Student: The target is dynein light chain from Saccharomycetales: MSTDMQEVVFNLTEKALQSYKKNAELSAYLKKEMDKQYGTTWHCIVGKNFGSFVSHEAGNFIYFYIGDRAFQLFKTS

The starting nanobody, numbered sequentially along its chain, is: QVQLQESGGGLVQAGGSLRLSCAASGSYSGSIYVGWYRQAPGKEREFVAGIFRSGRTTYADSVKGRFTISRDNDTVYLQMNSLKPEDTAVYYCAALDPAGPPGSPIEPYWGQGTQVTVSS

A model of the two together, with the target as the first chain:
Amino acid sequence: MSTDMQEVVFNLTEKALQSYKKNAELSAYLKKEMDKQYGTTWHCIVGKNFGSFVSHEAGNFIYFYIGDRAFQLFKTS
Amino acid sequence: QVQLQESGGGLVQAGGSLRLSCAASGSYSGSIYVGWYRQAPGKEREFVAGIFRSGRTTYADSVKGRFTISRDNDTVYLQMNSLKPEDTAVYYCAALDPAGPPGSPIEPYWGQGTQVTVSS
């Protein structure tokens, strides 16, 4: 994921955390904003502990922690 | 790259105060997000407090109203007031760096840890 796109994701995550407490709300907000800004189809998983194995478009995947929550976003066709 | 060094730990009586510092250095003048985490013996590491580059802060419920996180460029502070024996742990700072290998998880940079011991 490009540095510019990473900054967008981090800023959206900070904004989401101002408005929402539930993981489902955070994931929905982030998915919808990424679809809006970069086109469909994005997916987002938010949780404390999870395993995942996904296919994604090259360069359109990010996984990071804020606090004790992990955020995973990726794009598919 | 970011290098982190914690300081300010020590022994304090219950009800006392300590101020932890996390000094960061590297190619970036500040990380997007810096967090304080703690781990007591036999327990999982838990989030304590975090601060965004914007200055926005987040706190674990267990420390709200007692702990304050602040930031001055590359140094992040954790002011811990009204300390309790249950706050006894090794305290770590972690910095989220936006620049990482493509396709890899963004791993935080961790400090070495500083021991905080609160006696009754």

Tutor: The structures and binding effects here are model predictions, so experiments could show something different.

Student: In the binder's CDR1, I32 rests against target F10. What is your verdict on I32->D: a help, a hindrance, or neither?

Tutor: A predicted hindrance. The model cannot place this candidate reliably on the target. Aspartate is probably a poor partner for a phenyl ring, since burying its charge is costly.

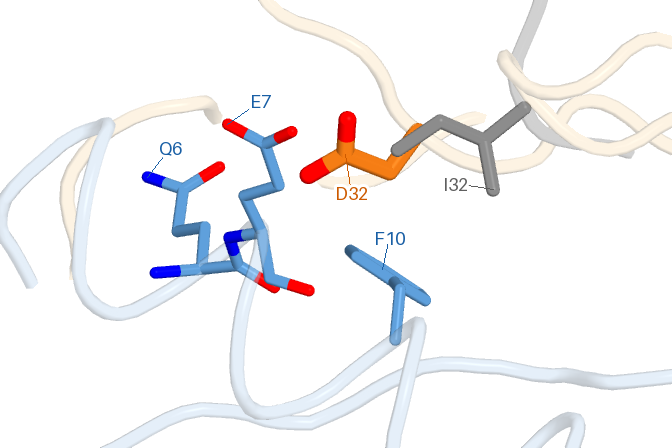
Binder swap I32->D, with the old side chain gray, the new one orange, and target Q6, E7 and F10 blue. In every panel, a dashed line is a polar contact in that particular model; the text counts only contacts that most of the models share.

Student: P98 in CDR3 lies against target F10, and its backbone hydrogen-bonds to target Q6. Before I order P98->N, does it hurt binding?

Tutor: No, it is predicted to be essentially neutral. Asparagine contacts target Q6 and F10 and hydrogen-bonds to E7, perhaps trading one bond for another. The starting design remains the incumbent.

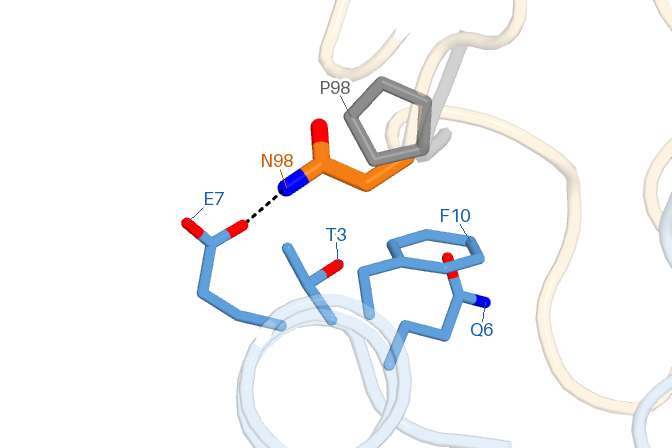
Binder swap P98->N beside target T3, Q6, E7 and F10.

Student: Which direction does affinity move if that same proline becomes alanine, P98->A?

Tutor: Predicted affinity stays about level, so the incumbent stands. Alanine only grazes target Q6 and F10, which suggests the proline ring is dispensable here.

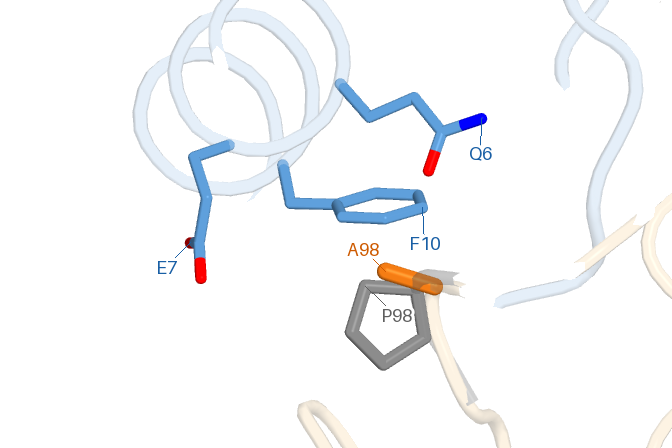
Binder swap P98->A beside target Q6, E7 and F10.

Student: S54 in CDR2 hydrogen-bonds to target E14. Is S54->Y a help, a hindrance, or neither?

Tutor: A hindrance, by the prediction, and no dependable bound arrangement emerges. Tyrosine also has a hydroxyl, but its ring likely holds that group too far out to replace serine's bond.

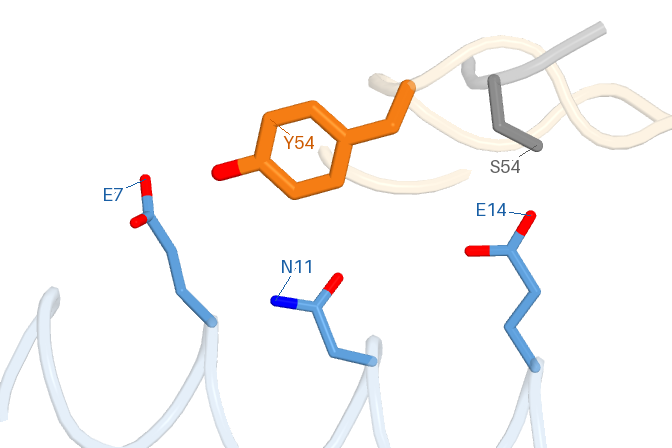
Binder swap S54->Y near target E7, N11 and E14.

Student: G103 in CDR3 just brushes target M1 and F61. Before G103->T goes on the order sheet, does it hurt binding?

Tutor: No, it is predicted to help, and this candidate becomes the incumbent. Threonine makes no lasting target contact itself. However, binder P105 now meets target Y65, and binder I106 gains target F64 as binder L96 loses it. Replacing flexible glycine may steer the loop into a better fit.

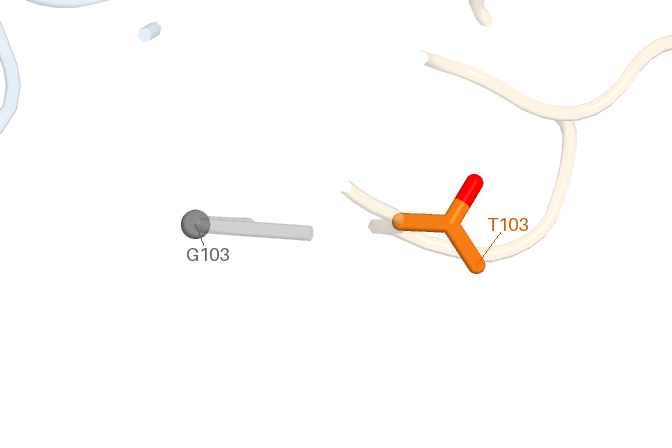
Binder swap G103->T, with the old binder overlaid on the new pose.

Student: F52 in CDR2 sits against target E14 and I66. Which way does affinity move with F52->R?

Tutor: Sharply downward in the model, which finds no convincing placement. Arginine could in principle pair with target E14, but losing the ring against nonpolar I66 probably matters more.

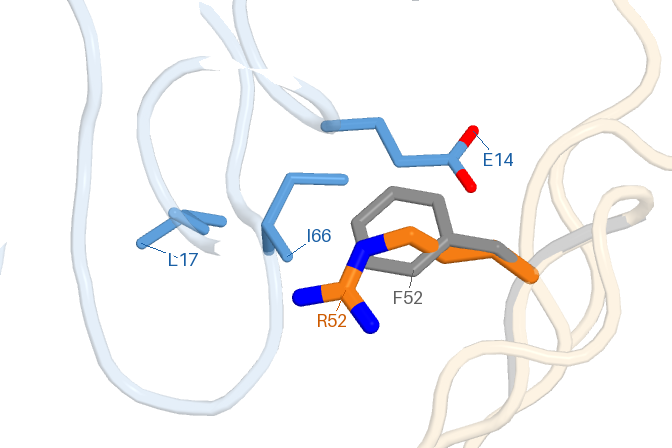
Binder swap F52->R, overlaid on the earlier pose, with target E14, L17 and I66.

Student: In the incumbent, CDR3's L96 only skims target F10, F64, Y65 and I66. Your verdict on L96->F?

Tutor: A computed hindrance. Phenylalanine merely brushes target F10 and Y65, while binder Y33 loses its packing against target G67, and binder P98 against target F10. The ring seems to disturb its neighbors without finding a snug place itself.

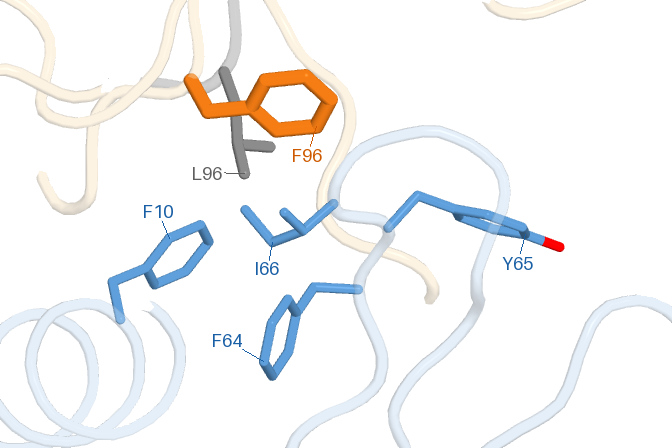
Binder swap L96->F among target F10, F64, Y65 and I66.

Student: Back to binder F52, against target E14 and I66. Before I order F52->L, does it hurt?

Tutor: Yes, predicted binding suffers badly, and the docking is uncertain. Leucine is hydrophobic too, so the site may need the ring's flat shape and reach as well.

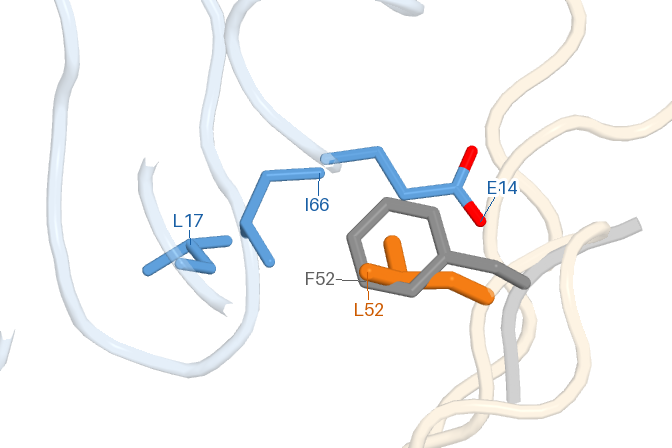
Binder swap F52->L near target E14, L17 and I66.

Student: And where does affinity go with F52->S at that position?

Tutor: Far downward, the model says, again without a trustworthy complex. Small, polar serine would leave target I66 less covered. All three replacements fit the idea that the aromatic ring matters.

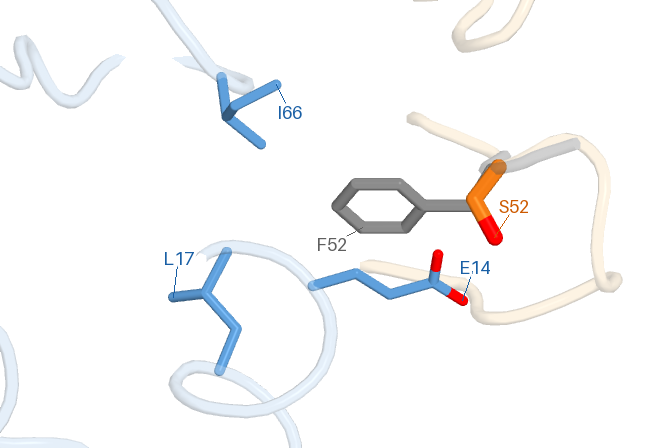
Binder swap F52->S, overlaid on the earlier pose, with target E14, L17 and I66.

Student: S104 in CDR3 lightly touches target F61 and Y63. Does S104->R help, hinder, or do neither?

Tutor: It hinders predicted binding. Arginine only grazes target F61, although binder I106 gains packing against target F10. These contacts do not explain the decline.

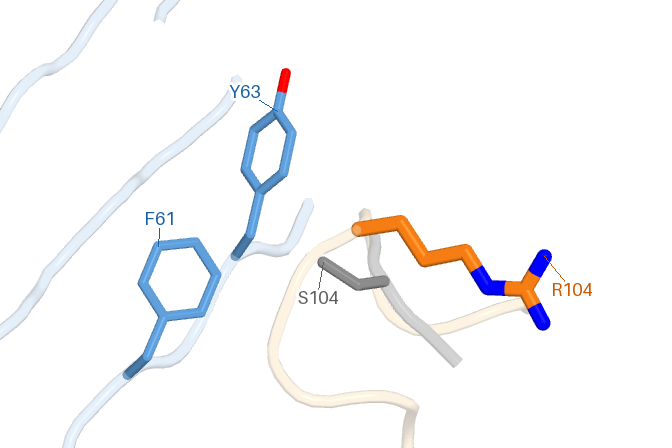
Binder swap S104->R beside target F61 and Y63.

Student: Binder L96 still has those loose contacts around target F10 and F64. Before I list L96->M for ordering, does it hurt?

Tutor: Yes, binding is expected to suffer. Methionine settles against both rings, but binder P105 loses target Y65 and binder I106 loses target F64, the very contacts that came with G103->T. Like phenylalanine, it may reach far enough to unsettle packing elsewhere.

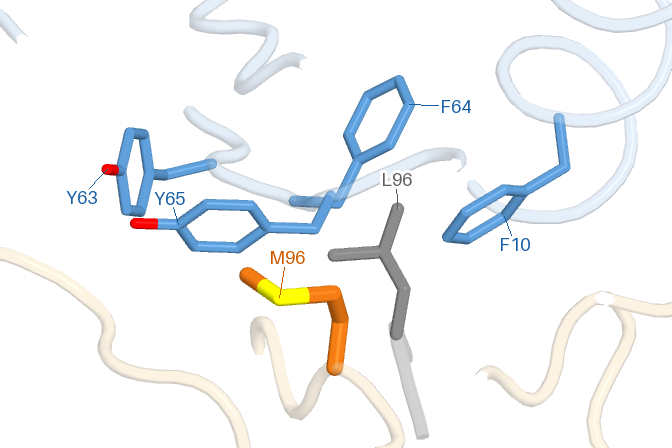
Binder swap L96->M with target F10, Y63, F64 and Y65, the old binder overlaid on the new pose.

Student: R56 in CDR2 lies along target E14 and Q18. Which direction does affinity take with R56->W?

Tutor: Upward in the prediction, so the incumbent now carries R56->W/G103->T. Tryptophan covers L17 and Q18 on the target's helix. Elsewhere, binder I32 gains target E7, and binder Y33 loses its packing against target G67. The broad indole plausibly suits nonpolar L17 better than a charged side chain does.

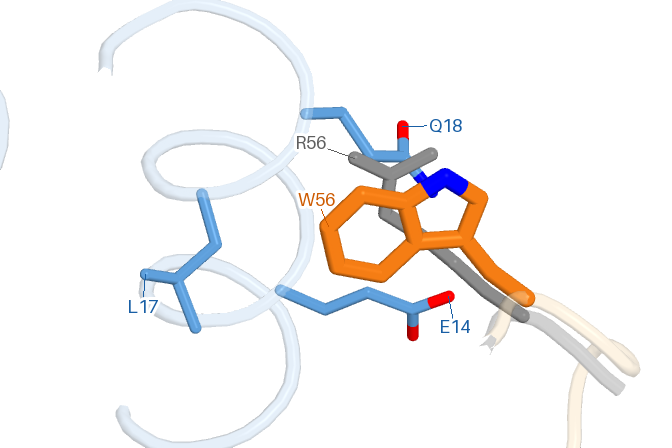
Binder swap R56->W beside target E14, L17 and Q18.

Student: I106 in CDR3 nestles among target F10, I62 and F64, with a backbone-to-backbone hydrogen bond to target Y63. What is the verdict on I106->F?

Tutor: A hindrance in the model. Only a faint contact with target Y63 remains at that position, and binder P105 loses target Y65. The ring is probably too bulky to let the loop lie close along the target's strand.

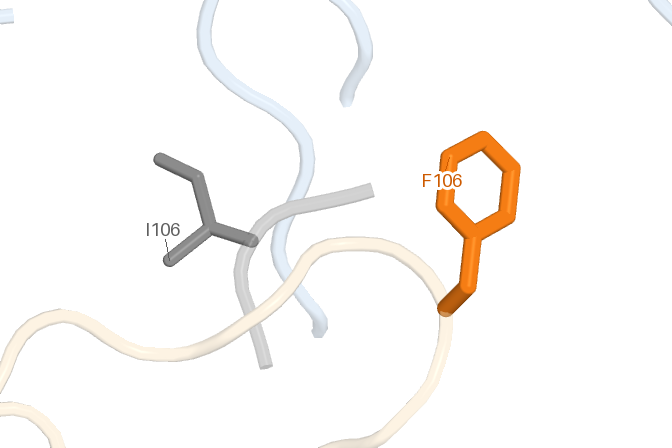
Binder swap I106->F, with the old binder overlaid on the new pose.

Student: P101 in CDR3 has no persistent contact with the target. Before I order P101->A, does it hurt binding?

Tutor: No, predicted binding improves, and the swap joins the other two in the incumbent. Alanine has no regular target partner either, but binder P98 now presses against target Q6, and the backbone of binder A99 hydrogen-bonds to that glutamine. Removing proline's constraint may let this stretch settle against the helix.

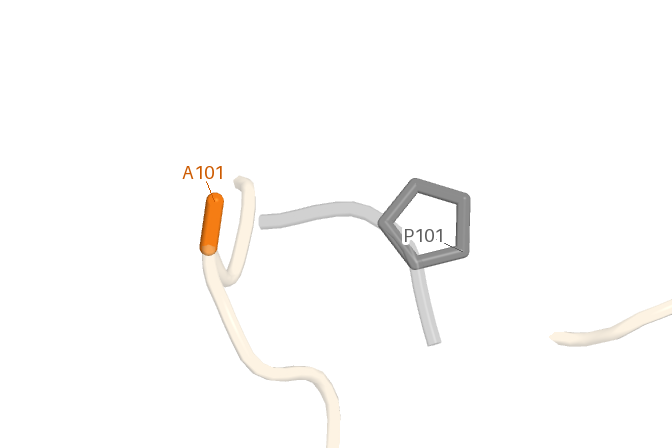
Binder swap P101->A, with the old binder overlaid on the new pose.

Student: Binder I32 now touches target E7 and F10. Which way does affinity move with I32->V?

Tutor: Hardly anywhere, as computed, so the incumbent keeps isoleucine. Valine gives up target E7 but holds F10. Together with the aspartate result, that suggests nonpolar contact with F10 is what counts.

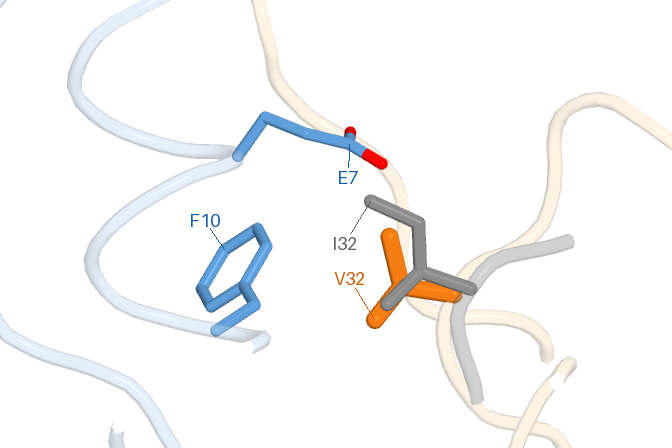
Binder swap I32->V beside target E7 and F10.

Student: In this incumbent, binder I106 still contacts target F10, I62 and F64 and bonds to Y63. With alanine at binder position 101, is I106->F a help, a hindrance, or neither?

Tutor: A large predicted hindrance. Phenylalanine leans on target Y63 without the backbone bond or the other packing. Binder L96 gains target F64 and binder P105 gains target F61, but binder W56 loses a contact with target E14, and both recent gains at target Q6 vanish. Accommodating the ring apparently disturbs much of the interface.

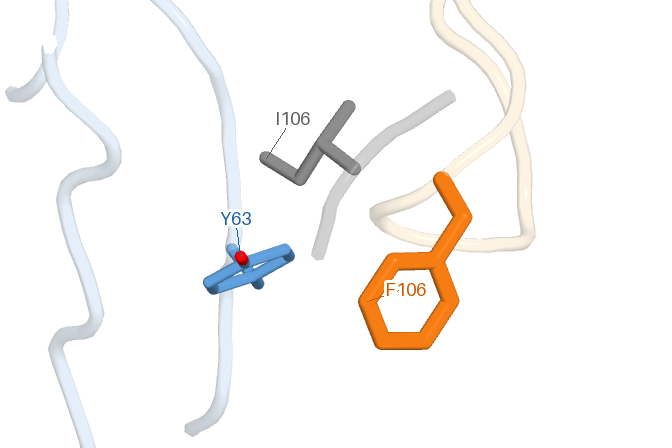
Binder swap I106->F beside target Y63, with the old binder overlaid on the new pose.

Student: Binder S104 still just skims target F61 and Y63. Before S104->E goes on the sheet, does it hurt?

Tutor: Yes, modelled binding suffers. Glutamate rests against target F61, but binder I106 loses target F64. Since both charges fare worse than serine, this spot may prefer something small and uncharged.

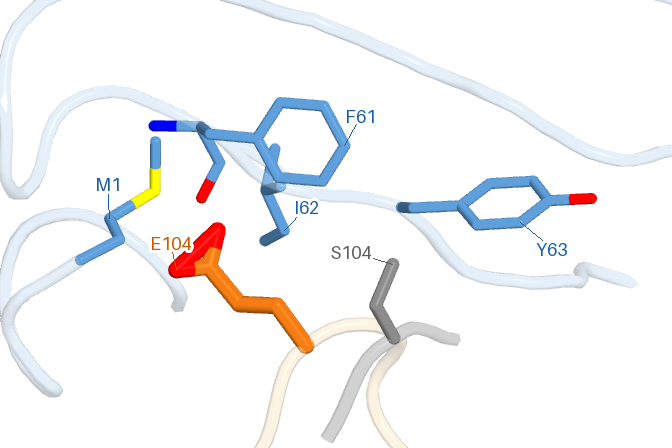
Binder swap S104->E near target M1, F61, I62 and Y63.

Student: P105 in CDR3 lies against target Y63 and Y65. Where does affinity go with P105->Y?

Tutor: Downward, by the prediction. Tyrosine contacts target F61 and Y63, leaving Y65. Binder A101 and T103 gain backbone hydrogen bonds to target Q6 and M1 respectively, and binder P102 meets target S2, while binder P98 loses target T3 and Q6. The loop seems to rearrange, with the new bonds failing to repay the losses.

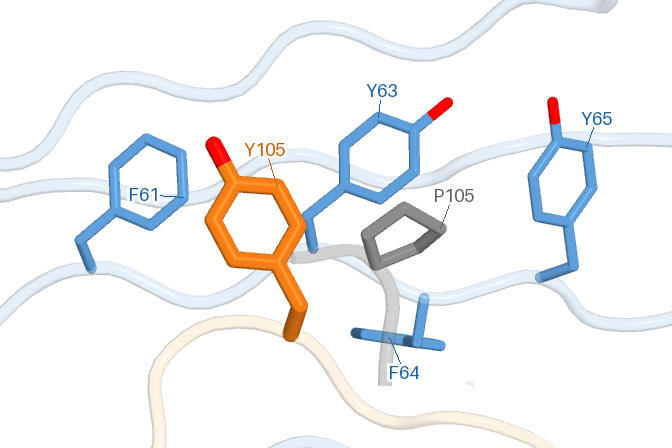
Binder swap P105->Y near target F61, Y63, F64 and Y65.

Student: For that same proline against the target's two tyrosines, what is your verdict on P105->L?

Tutor: An expected hindrance. Leucine keeps target Y63 but not Y65. Binder residues 101 to 103 gain the same contacts as with tyrosine, while binder I32, W56 and P98 lose target E7, E14 and T3 respectively. Both swaps suggest that proline's compact ring holds the loop in a useful shape.

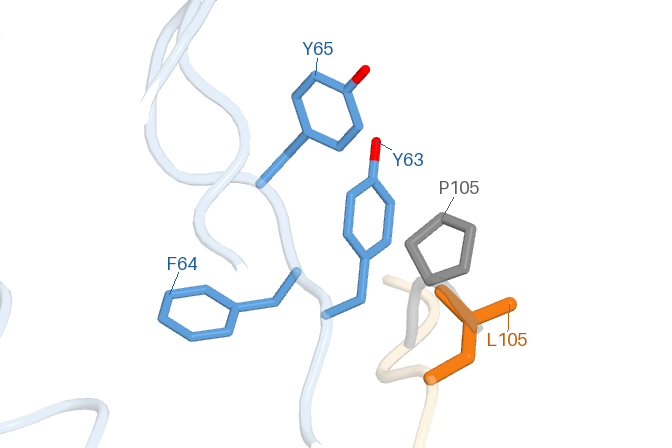
Binder swap P105->L near target Y63, F64 and Y65.

Student: Which design comes out best overall?

Tutor: The incumbent with R56->W/P101->A/G103->T. It is predicted to bind far better than the start, with a confidently modelled interface: QVQLQESGGGLVQAGGSLRLSCAASGSYSGSIYVGWYRQAPGKEREFVAGIFRSGWTTYADSVKGRFTISRDNDTVYLQMNSLKPEDTAVYYCAALDPAGAPTSPIEPYWGQGTQVTVSS

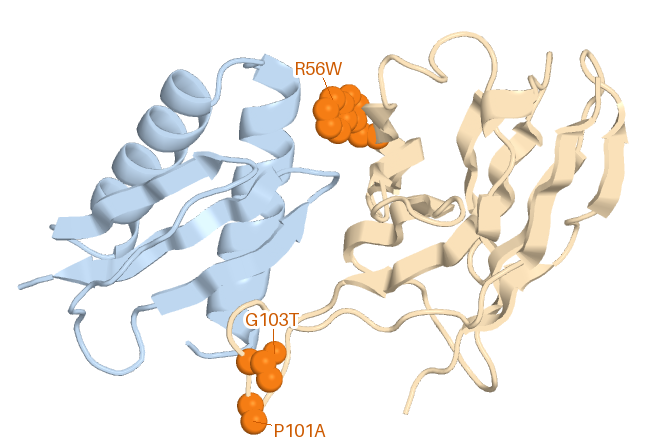
The final complex, with the target pale blue, the binder pale orange, and side chains that differ from the start as orange spheres.

Student: So what does this target want from a binder?

Tutor: The predictions favor closely fitted nonpolar groups across its helix and strands. On the binder, that means an aromatic ring at 52 against target E14 and I66, tryptophan at 56 over target L17 and Q18, and isoleucine or valine at 32 against target F10. In CDR3, they favor leucine at 96, proline at 105 against target Y63 and Y65, and isoleucine at 106 among target F10, I62 and F64, its backbone bonded to Y63.

Small, polar binder S54 suits target E14. The modelled interface also keeps binder R53's salt bridge to target E7, and binder Y33, Y37 and F47 around target G67, though no swap tests these. Alanine at binder 101 and threonine at 103 appear to help indirectly through loop shape, while 98 tolerates asparagine or alanine.

The predictions argue against charge at binder 32 or 104, losing the ring at 52, and bulkier or longer side chains at 54, 96, 105 or 106. A new contact is worth little if it costs the packing around it.